# Substitutions in a nanobody against a bacterial Rieske domain protein

The target was a bacterial Rieske domain-containing protein.

Target sequence: MAEFHKAAKTTDLEPGAIICVDVAGTRVALYNLDGEFYATSPSCTHIEADLSDGYIEDDEVVCPLHFASFNIKTGETTGPPADEDLTTYPVRVHGDDIEVEI

Starting nanobody, numbered sequentially along the chain: ELQLVESGGGLVQAGGSLTVSCAASGFAISRLNMGWSRQAPGKERELVAMILRGGIISYADTVEGRFTISRDNAKNTLYLQMNSLKPEDTAMYYCVALLLSESGSVKRSLTYWGQGTQVTVSG

Folding the sequences together gives this model.
Amino acid sequence: MAEFHKAAKTTDLEPGAIICVDVAGTRVALYNLDGEFYATSPSCTHIEADLSDGYIEDDEVVCPLHFASFNIKTGETTGPPADEDLTTYPVRVHGDDIEVEI
Amino acid sequence: ELQLVESGGGLVQAGGSLTVSCAASGFAISRLNMGWSRQAPGKERELVAMILRGGIISYADTVEGRFTISRDNAKNTLYLQMNSLKPEDTAMYYCVALLLSESGSVKRSLTYWGQGTQVTVSG
Repeated sequence: MAEFHKAAKTTDLEPGAIICVDVAGTRVALYNLDGEFYATSPSCTHIEADLSDGYIEDDEVVCPLHFASFNIKTGETTGPPADEDLTTYPVRVHGDDIEVEI
Repeated sequence: ELQLVESGGGLVQAGGSLTVSCAASGFAISRLNMGWSRQAPGKERELVAMILRGGIISYADTVEGRFTISRDNAKNTLYLQMNSLKPEDTAMYYCVALLLSESGSVKRSLTYWGQGTQVTVSG
């Protein structure tokens, strides 16, 4: 049963930053893309690299180990070397809290 | 604040070599994941090489065997040695640095870019 859970404070995640946190037992990557927050599964699907070690370019997160990239809003891979999309999670802001539906 | 300044770009003939540099200030580069990205006219920026703070190095398939990333912690400078250059390597080359922090189970990265240095490969 999916519910919104507190994942982080808005002050924890400045624009252009990526944070990986535990949300109700699930690891989640959070992104601040120009003041809007997004959430995906945290692992590069090619080799289980943690996307919080990567960087944001435009609407994409780039894995630093194999240079795979994924659209942050949709989770879609932009091609090899990644062979599976990321899972995305709904995000909302409630007061100071970034909440993620899992 | 971390600042990154690239230099060393220029015009080179196909088959030639060139080294570009990225001087960092504000943080020791030994604490950063750093790399090089390039953007050719009309194309999206693409990452070509990374060196992680633990020393792991990765290259894009299109440059592996021809490009070498390295760093000099004493000079706080990142390098990209480019050999066997092709016209397809023509691009603006950007230094990228990732400032990483961890607190408990929380991992965080913040990205910094340089202004770029132009590499043009003719012939």

All structures and outcomes here were predicted rather than measured, and real binding may differ.

## K107S and S109Y

Both substitutions fell in the binder's CDR3. K107 formed salt bridges with target D50 and D53 and paired with the C20 backbone, while S109 paired with the target's I18 backbone and hydrogen-bonded to those of S52 and G54. The mutant ranked worse than its parent, the starting design, and could not be placed reliably. Lost charge or added bulk could have been responsible.

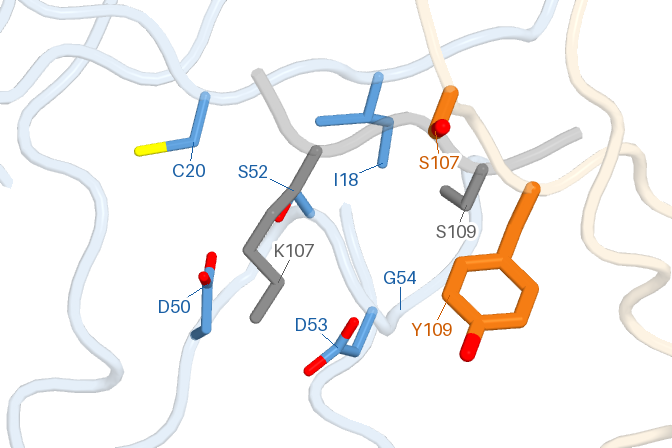
K107S and S109Y near target I18, C20, D50 and D53, with old side chains gray, new ones orange and target residues blue. Only one of the repeated predictions is pictured each time, with dashes for its possible hydrogen bonds; the description keeps to bonds found in a majority of the models.

## L98Q

In CDR3, L98 rested against target G54 and Y55. Glutamine there made a poorer predicted binder, with no dependable binding geometry. A polar amide was probably ill suited to covering a glycine and an aromatic ring.

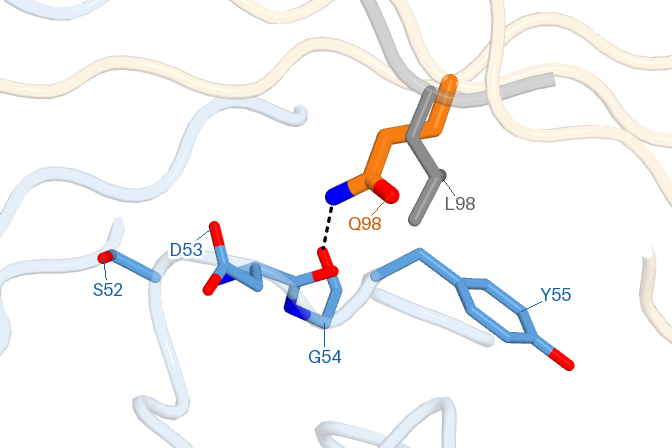
L98Q beside target S52, D53, G54 and Y55.

## L98K and L100R

Two CDR3 leucines became positively charged: L98, lying on target G54 and Y55, and L100, which only grazed target S52 and D53. The pair ranked worse, and its position on the target was uncertain. Despite the nearby aspartate, burying a charge at binder position 98 may have been costly, in keeping with the glutamine result.

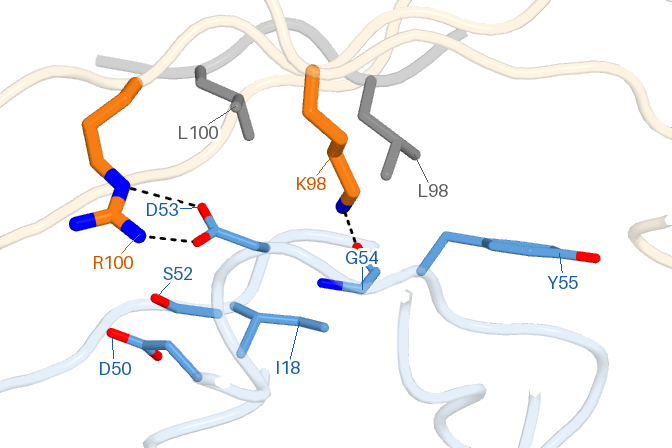
L98K and L100R near target D50, S52, D53, G54 and Y55.

## G54D and T111A

The binder's G54, in CDR2, had no consistent target contact, while T111 in CDR3 leaned on target Y55. The modelled interface improved greatly, and this mutant became the parent. D54 also found no steady partner, A111 kept the Y55 contact, and binder L110 now reached target G16. Alanine may have let CDR3 settle closer, but the contacts hardly explain so large a gain, and neither substitution was tested alone.

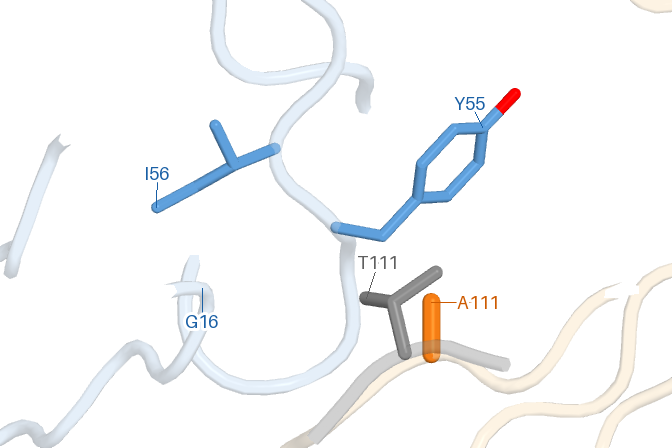
T111A with target G16, Y55 and I56.

## S109Q

This substitution lengthened binder S109, which bonded to the target backbone at I18, S52 and G54. The result ranked worse. Glutamine bonded to the backbone of target D53 and G54 but lost the I18 pairing, and binder S105, V106 and K107 lost their respective contacts with target R27, V21 and C20. The longer side chain probably lifted this stretch of CDR3 off the target strand.

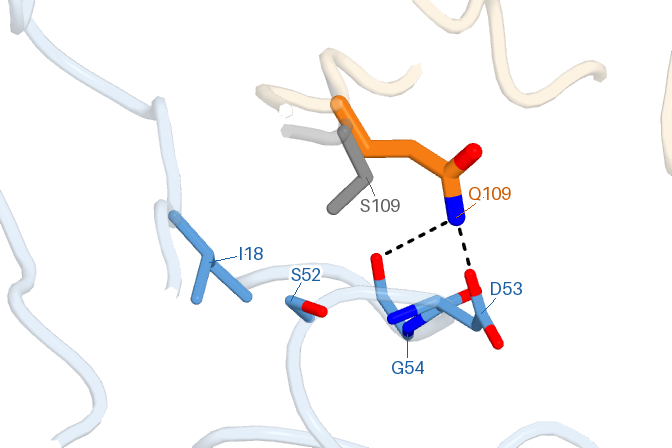
S109Q among target I18, S52, D53 and G54.

## R108Y

In the parent, CDR3 residue R108 made a salt bridge with target E14. Tyrosine gave a better predicted binder and was carried forward. It held E14 through a hydrogen bond and added contact with target A17. The ring likely covered this small nonpolar surface better than a flexible arginine, while still offering the glutamate a polar partner.

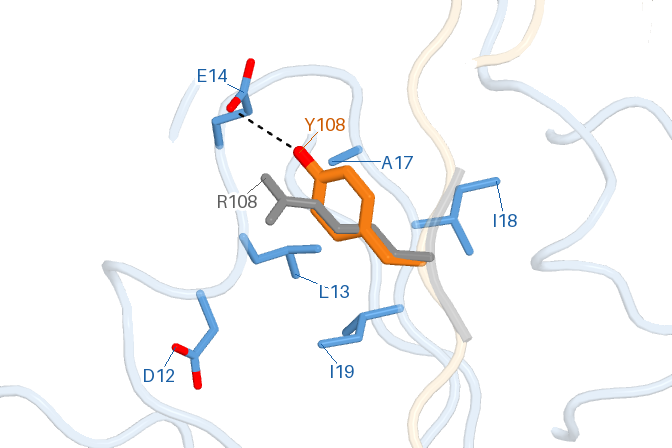
R108Y near target L13, E14, A17 and I19.

## N33R and S58Y

N33 in CDR1 lightly brushed target D53, and S58 in CDR2 bonded to the backbone of target L65 while touching F67. With both enlarged, the mutant ranked far worse. No reliable complex emerged, so crowding at either site was only a possible explanation.

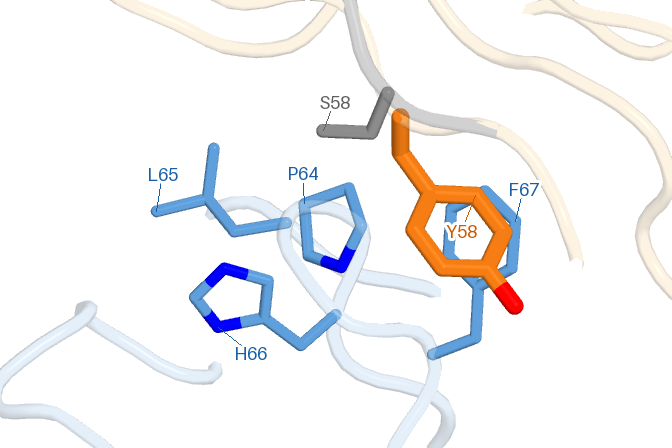
S58Y near target P64, L65, H66 and F67, with the mutant laid onto the parent's pose.

## S58Y and K107Y

Tyrosines replaced binder S58, next to target L65 and F67, and binder K107, the partner of target C20, D50 and D53. This was a much poorer predicted binder, whose placement remained unresolved. Tyrosine cannot reproduce lysine's salt bridges, though the ring at position 58 may also have contributed.

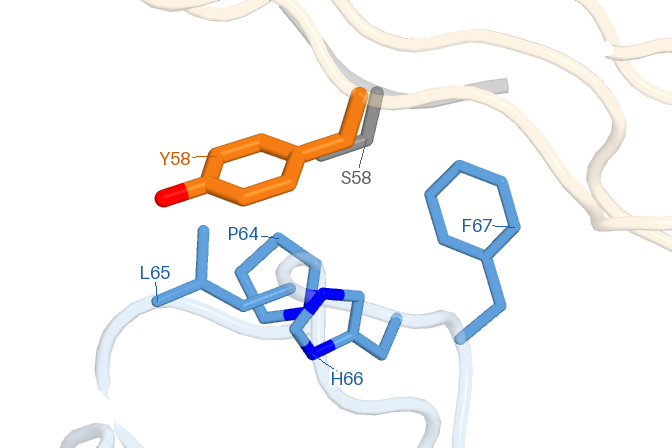
S58Y alongside target P64, L65, H66 and F67.

## L98G and K107L

This mutant removed the binder's L98 side chain from target G54 and Y55, and the K107 charge from target D50 and D53. It ranked far worse and had no trustworthy pose. Losing a nonpolar contact and the salt bridges together plausibly left CDR3 poorly anchored, and glycine may have loosened it further.

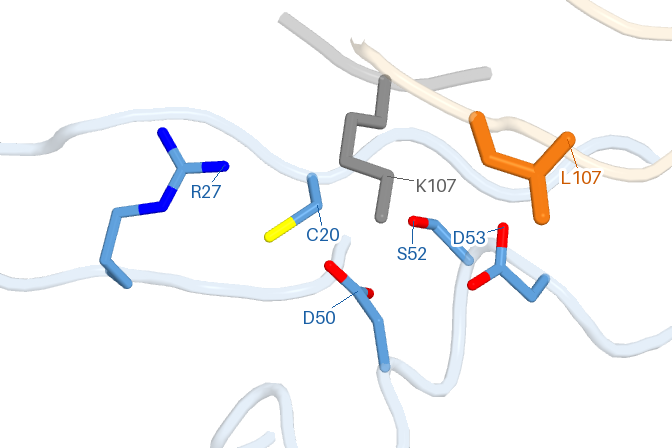
K107L near target C20, R27, D50 and D53, with the mutant overlaid on the parent's pose.

## V106Y and Y108N

Binder V106 sat against target I19 and V21, while Y108 engaged target E14 and A17. The modelled interface deteriorated. Y106 kept valine's partners and extended to target A7, A8 and D12, but N108 touched only I19. Binder S105, K107 and S109 also lost polar links to target R27, D50 and S52, respectively. The added surface apparently did not make up for the disturbed loop and the missing ring at 108.

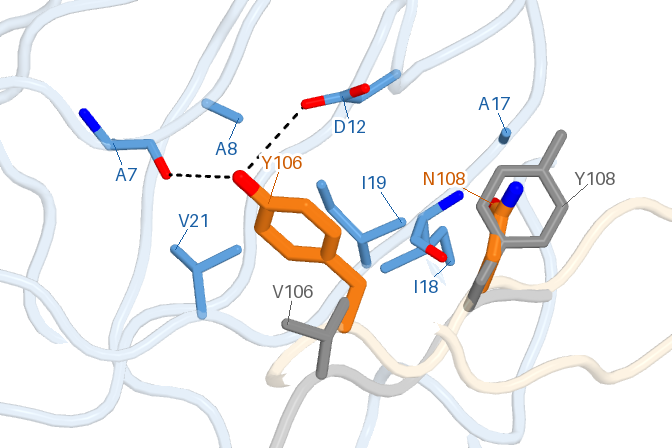
V106Y and Y108N with target A7, A8, D12, A17, I19 and V21.

## Y59M and K107Y

Y59 in CDR2 made only glancing contact with target F67, whereas binder K107 held target C20, D50 and D53. The mutant ranked far worse. M59 stayed peripheral, but Y107 gave up all of lysine's contacts and merely skimmed target I19. Neighboring binder residues lost contacts with target R27 and V21. This suggests position 107 as the likelier cause, although it was not changed alone.

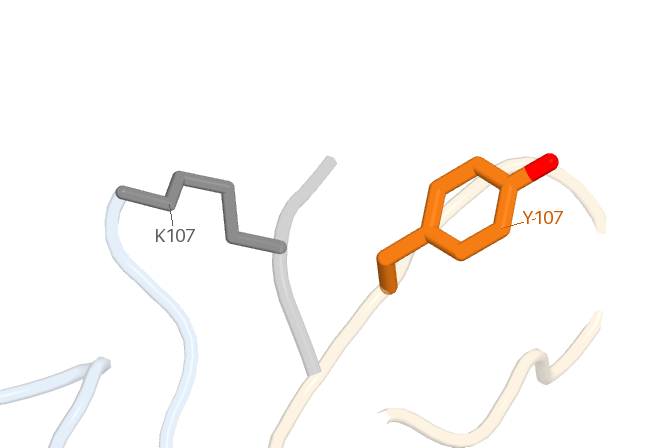
K107Y with the parent laid onto the mutant's pose and no target residue close enough to draw.

## Y108W and S109F

Larger aromatics replaced binder Y108, which contacted target E14 and A17, and S109, which bonded to the target backbone at I18, S52 and G54. The modelled interface deteriorated sharply. W108 lay against target E14, A17 and I19, and F109 against D53, but neither kept its predecessor's hydrogen bonds. Contacts with target R27 and V21 vanished as they had with S109Q, again suggesting too little room at 109.

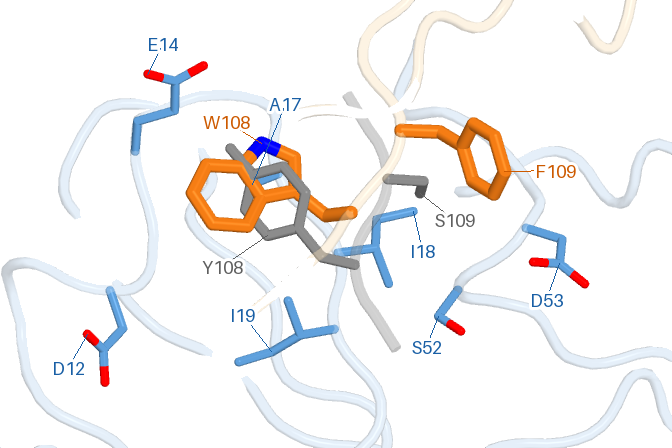
Y108W and S109F near target E14, A17, I18, I19 and D53.

## L98V and L100Q

Binder L98 covered target G54 and Y55, and L100 had only marginal contact with target S52 and D53. The mutant ranked better and became the parent. V98 preserved leucine's contacts, while Q100 hydrogen-bonded to D53 and the S52 backbone, although binder S109 lost its bond to target G54. Valine probably fitted because it kept the site nonpolar, but the gain could have come from either substitution.

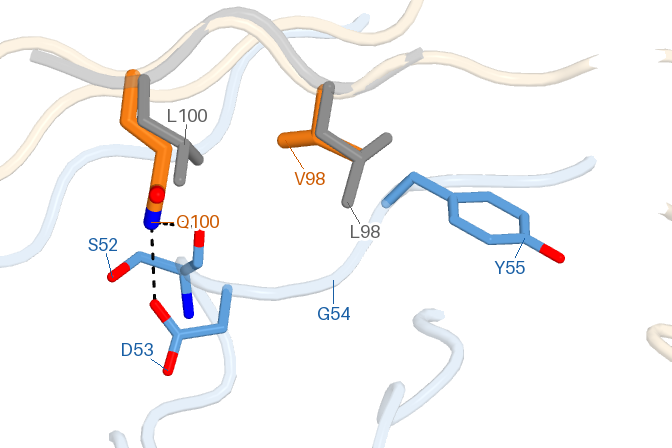
L98V and L100Q beside target S52, D53, G54 and Y55.

## S101E

S101 in CDR3 had no stable contact with the target. Glutamate left the ranking about the same, so the parent was retained. E101 found no partner either, which likely explains why an extra negative charge was tolerated against this acidic target.

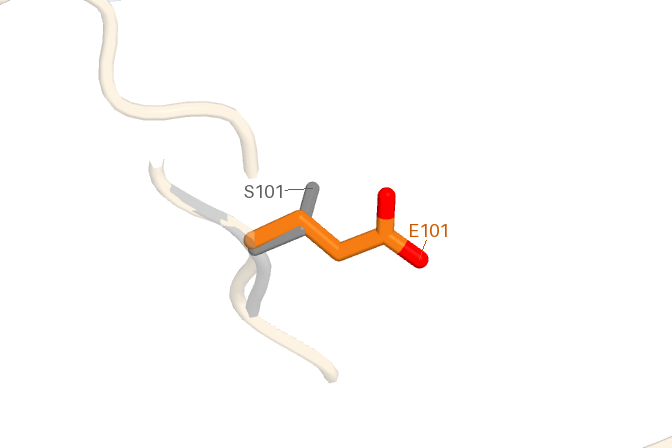
S101E, with no target residue near enough to be shown.

## R31Y and Q100I

R31 in CDR1 lacked a steady target contact, while Q100 in CDR3 hydrogen-bonded to target S52 and D53. Together the substitutions produced a better predicted binder, and both were kept. Y31 remained without a partner, and I100 traded the hydrogen bonds for packing against D53. Relative to the parent, binder K107 gained contact with S52 and a salt bridge to D53. Isoleucine may have freed that aspartate for the lysine, though an indirect effect of R31Y could not be excluded.

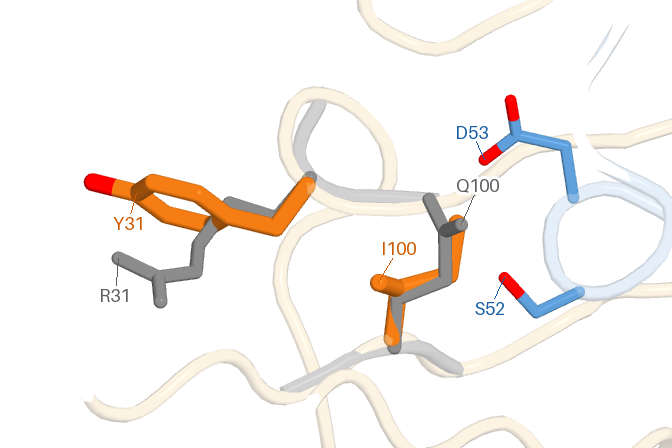
R31Y and Q100I with target S52 and D53.

## N33L and S58G

In this parent, binder N33 hydrogen-bonded to the backbone of target D53, and binder S58 rested on target F67. The mutant ranked far worse. L33 touched target P64 instead, and G58 scarcely reached F67. Despite new hydrogen bonds elsewhere, framework R45 lost its salt bridge to target E57, and binder V98 lost contact with target G54. Such scattered changes suggest that the whole binder shifted.

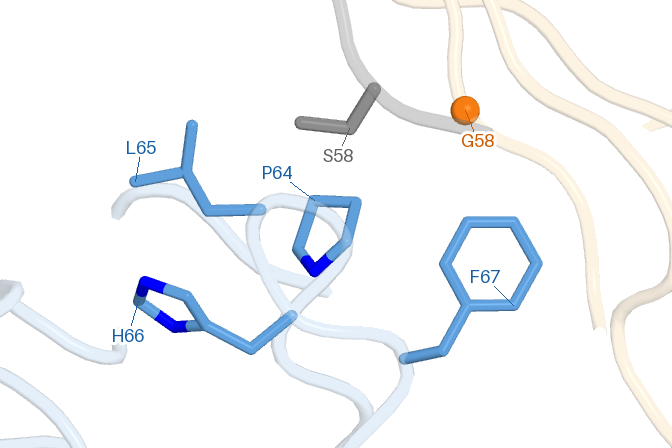
S58G next to target P64, L65, H66 and F67.

## V98I and S105T

Binder V98 contacted target G54 and Y55, while S105 hydrogen-bonded to target D22 and, through its backbone, R27. The mutant ranked about level with the parent and was not adopted. T105 kept both bonds, and I98 added contact with target D53 as binder V96 lost touch with Y55. These conservative substitutions seemingly preserved the chemistry each site needed.

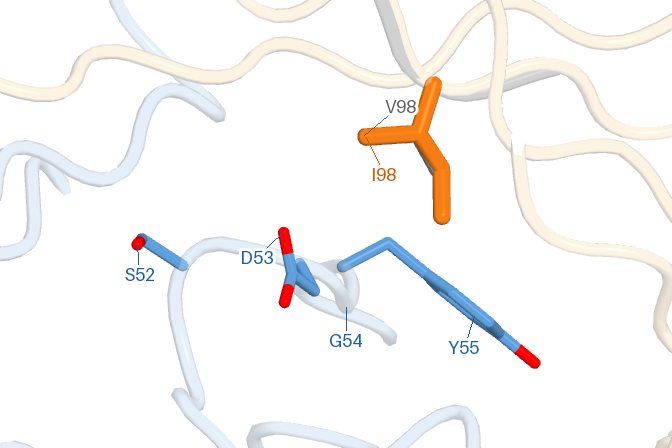
V98I near target S52, D53, G54 and Y55.

## The final design: R31Y, G54D, L98V, L100I, R108Y and T111A

The best design was the parent established by R31Y and Q100I. It ranked far better than the starting nanobody, and its interface was predicted with confidence.

Final sequence: ELQLVESGGGLVQAGGSLTVSCAASGFAISYLNMGWSRQAPGKERELVAMILRDGIISYADTVEGRFTISRDNAKNTLYLQMNSLKPEDTAMYYCVAVLISESGSVKYSLAYWGQGTQVTVSG

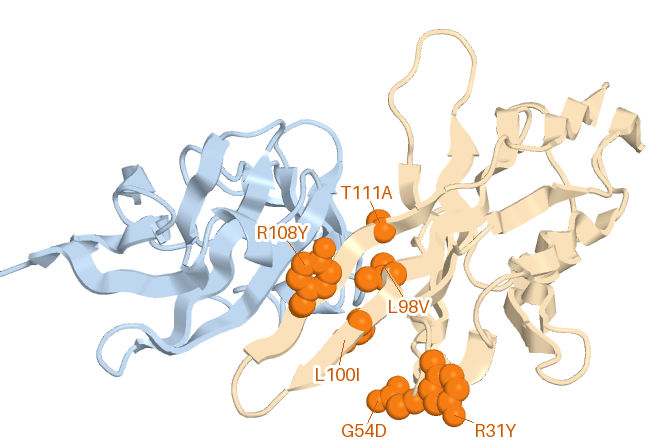
The final complex, with the target pale blue, the binder pale orange and side chains that differ from the start as orange spheres.

## What the predictions favored

The predictions favored a CDR3 running along the target's I18 to C20 strand, paired through the backbones of binder K107 and S109. Position 107 was best as lysine, facing target D50 and D53. Every replacement ranked worse, though always alongside another substitution. Position 109 was best as a small, hydrogen-bonding serine. Around them, the favored binder had serine or threonine at 105 for target D22, valine at 106 for I19 and V21, tyrosine at 108 for E14 and A17, and leucine at 110 for G16 and A17.

Against target G54 and Y55, binder position 98 preferred an aliphatic side chain. Alanine at 111 and isoleucine at 100 belonged to improved mutants, but neither was isolated. Outside CDR3, binder L47, M50, L52, A60 and W113 covered target Y55, P64 and F67, and binder R45 paired with target E57, although none of these was varied.

The predictions argued against bulk at binder position 109, removing the charge at 107, and polar residues or glycine at 98. They also favored leaving binder N33 and S58 alone, with the caveat that those were changed only in double mutants. New contacts did not pay off when they came at the expense of CDR3's backbone pairing with the target.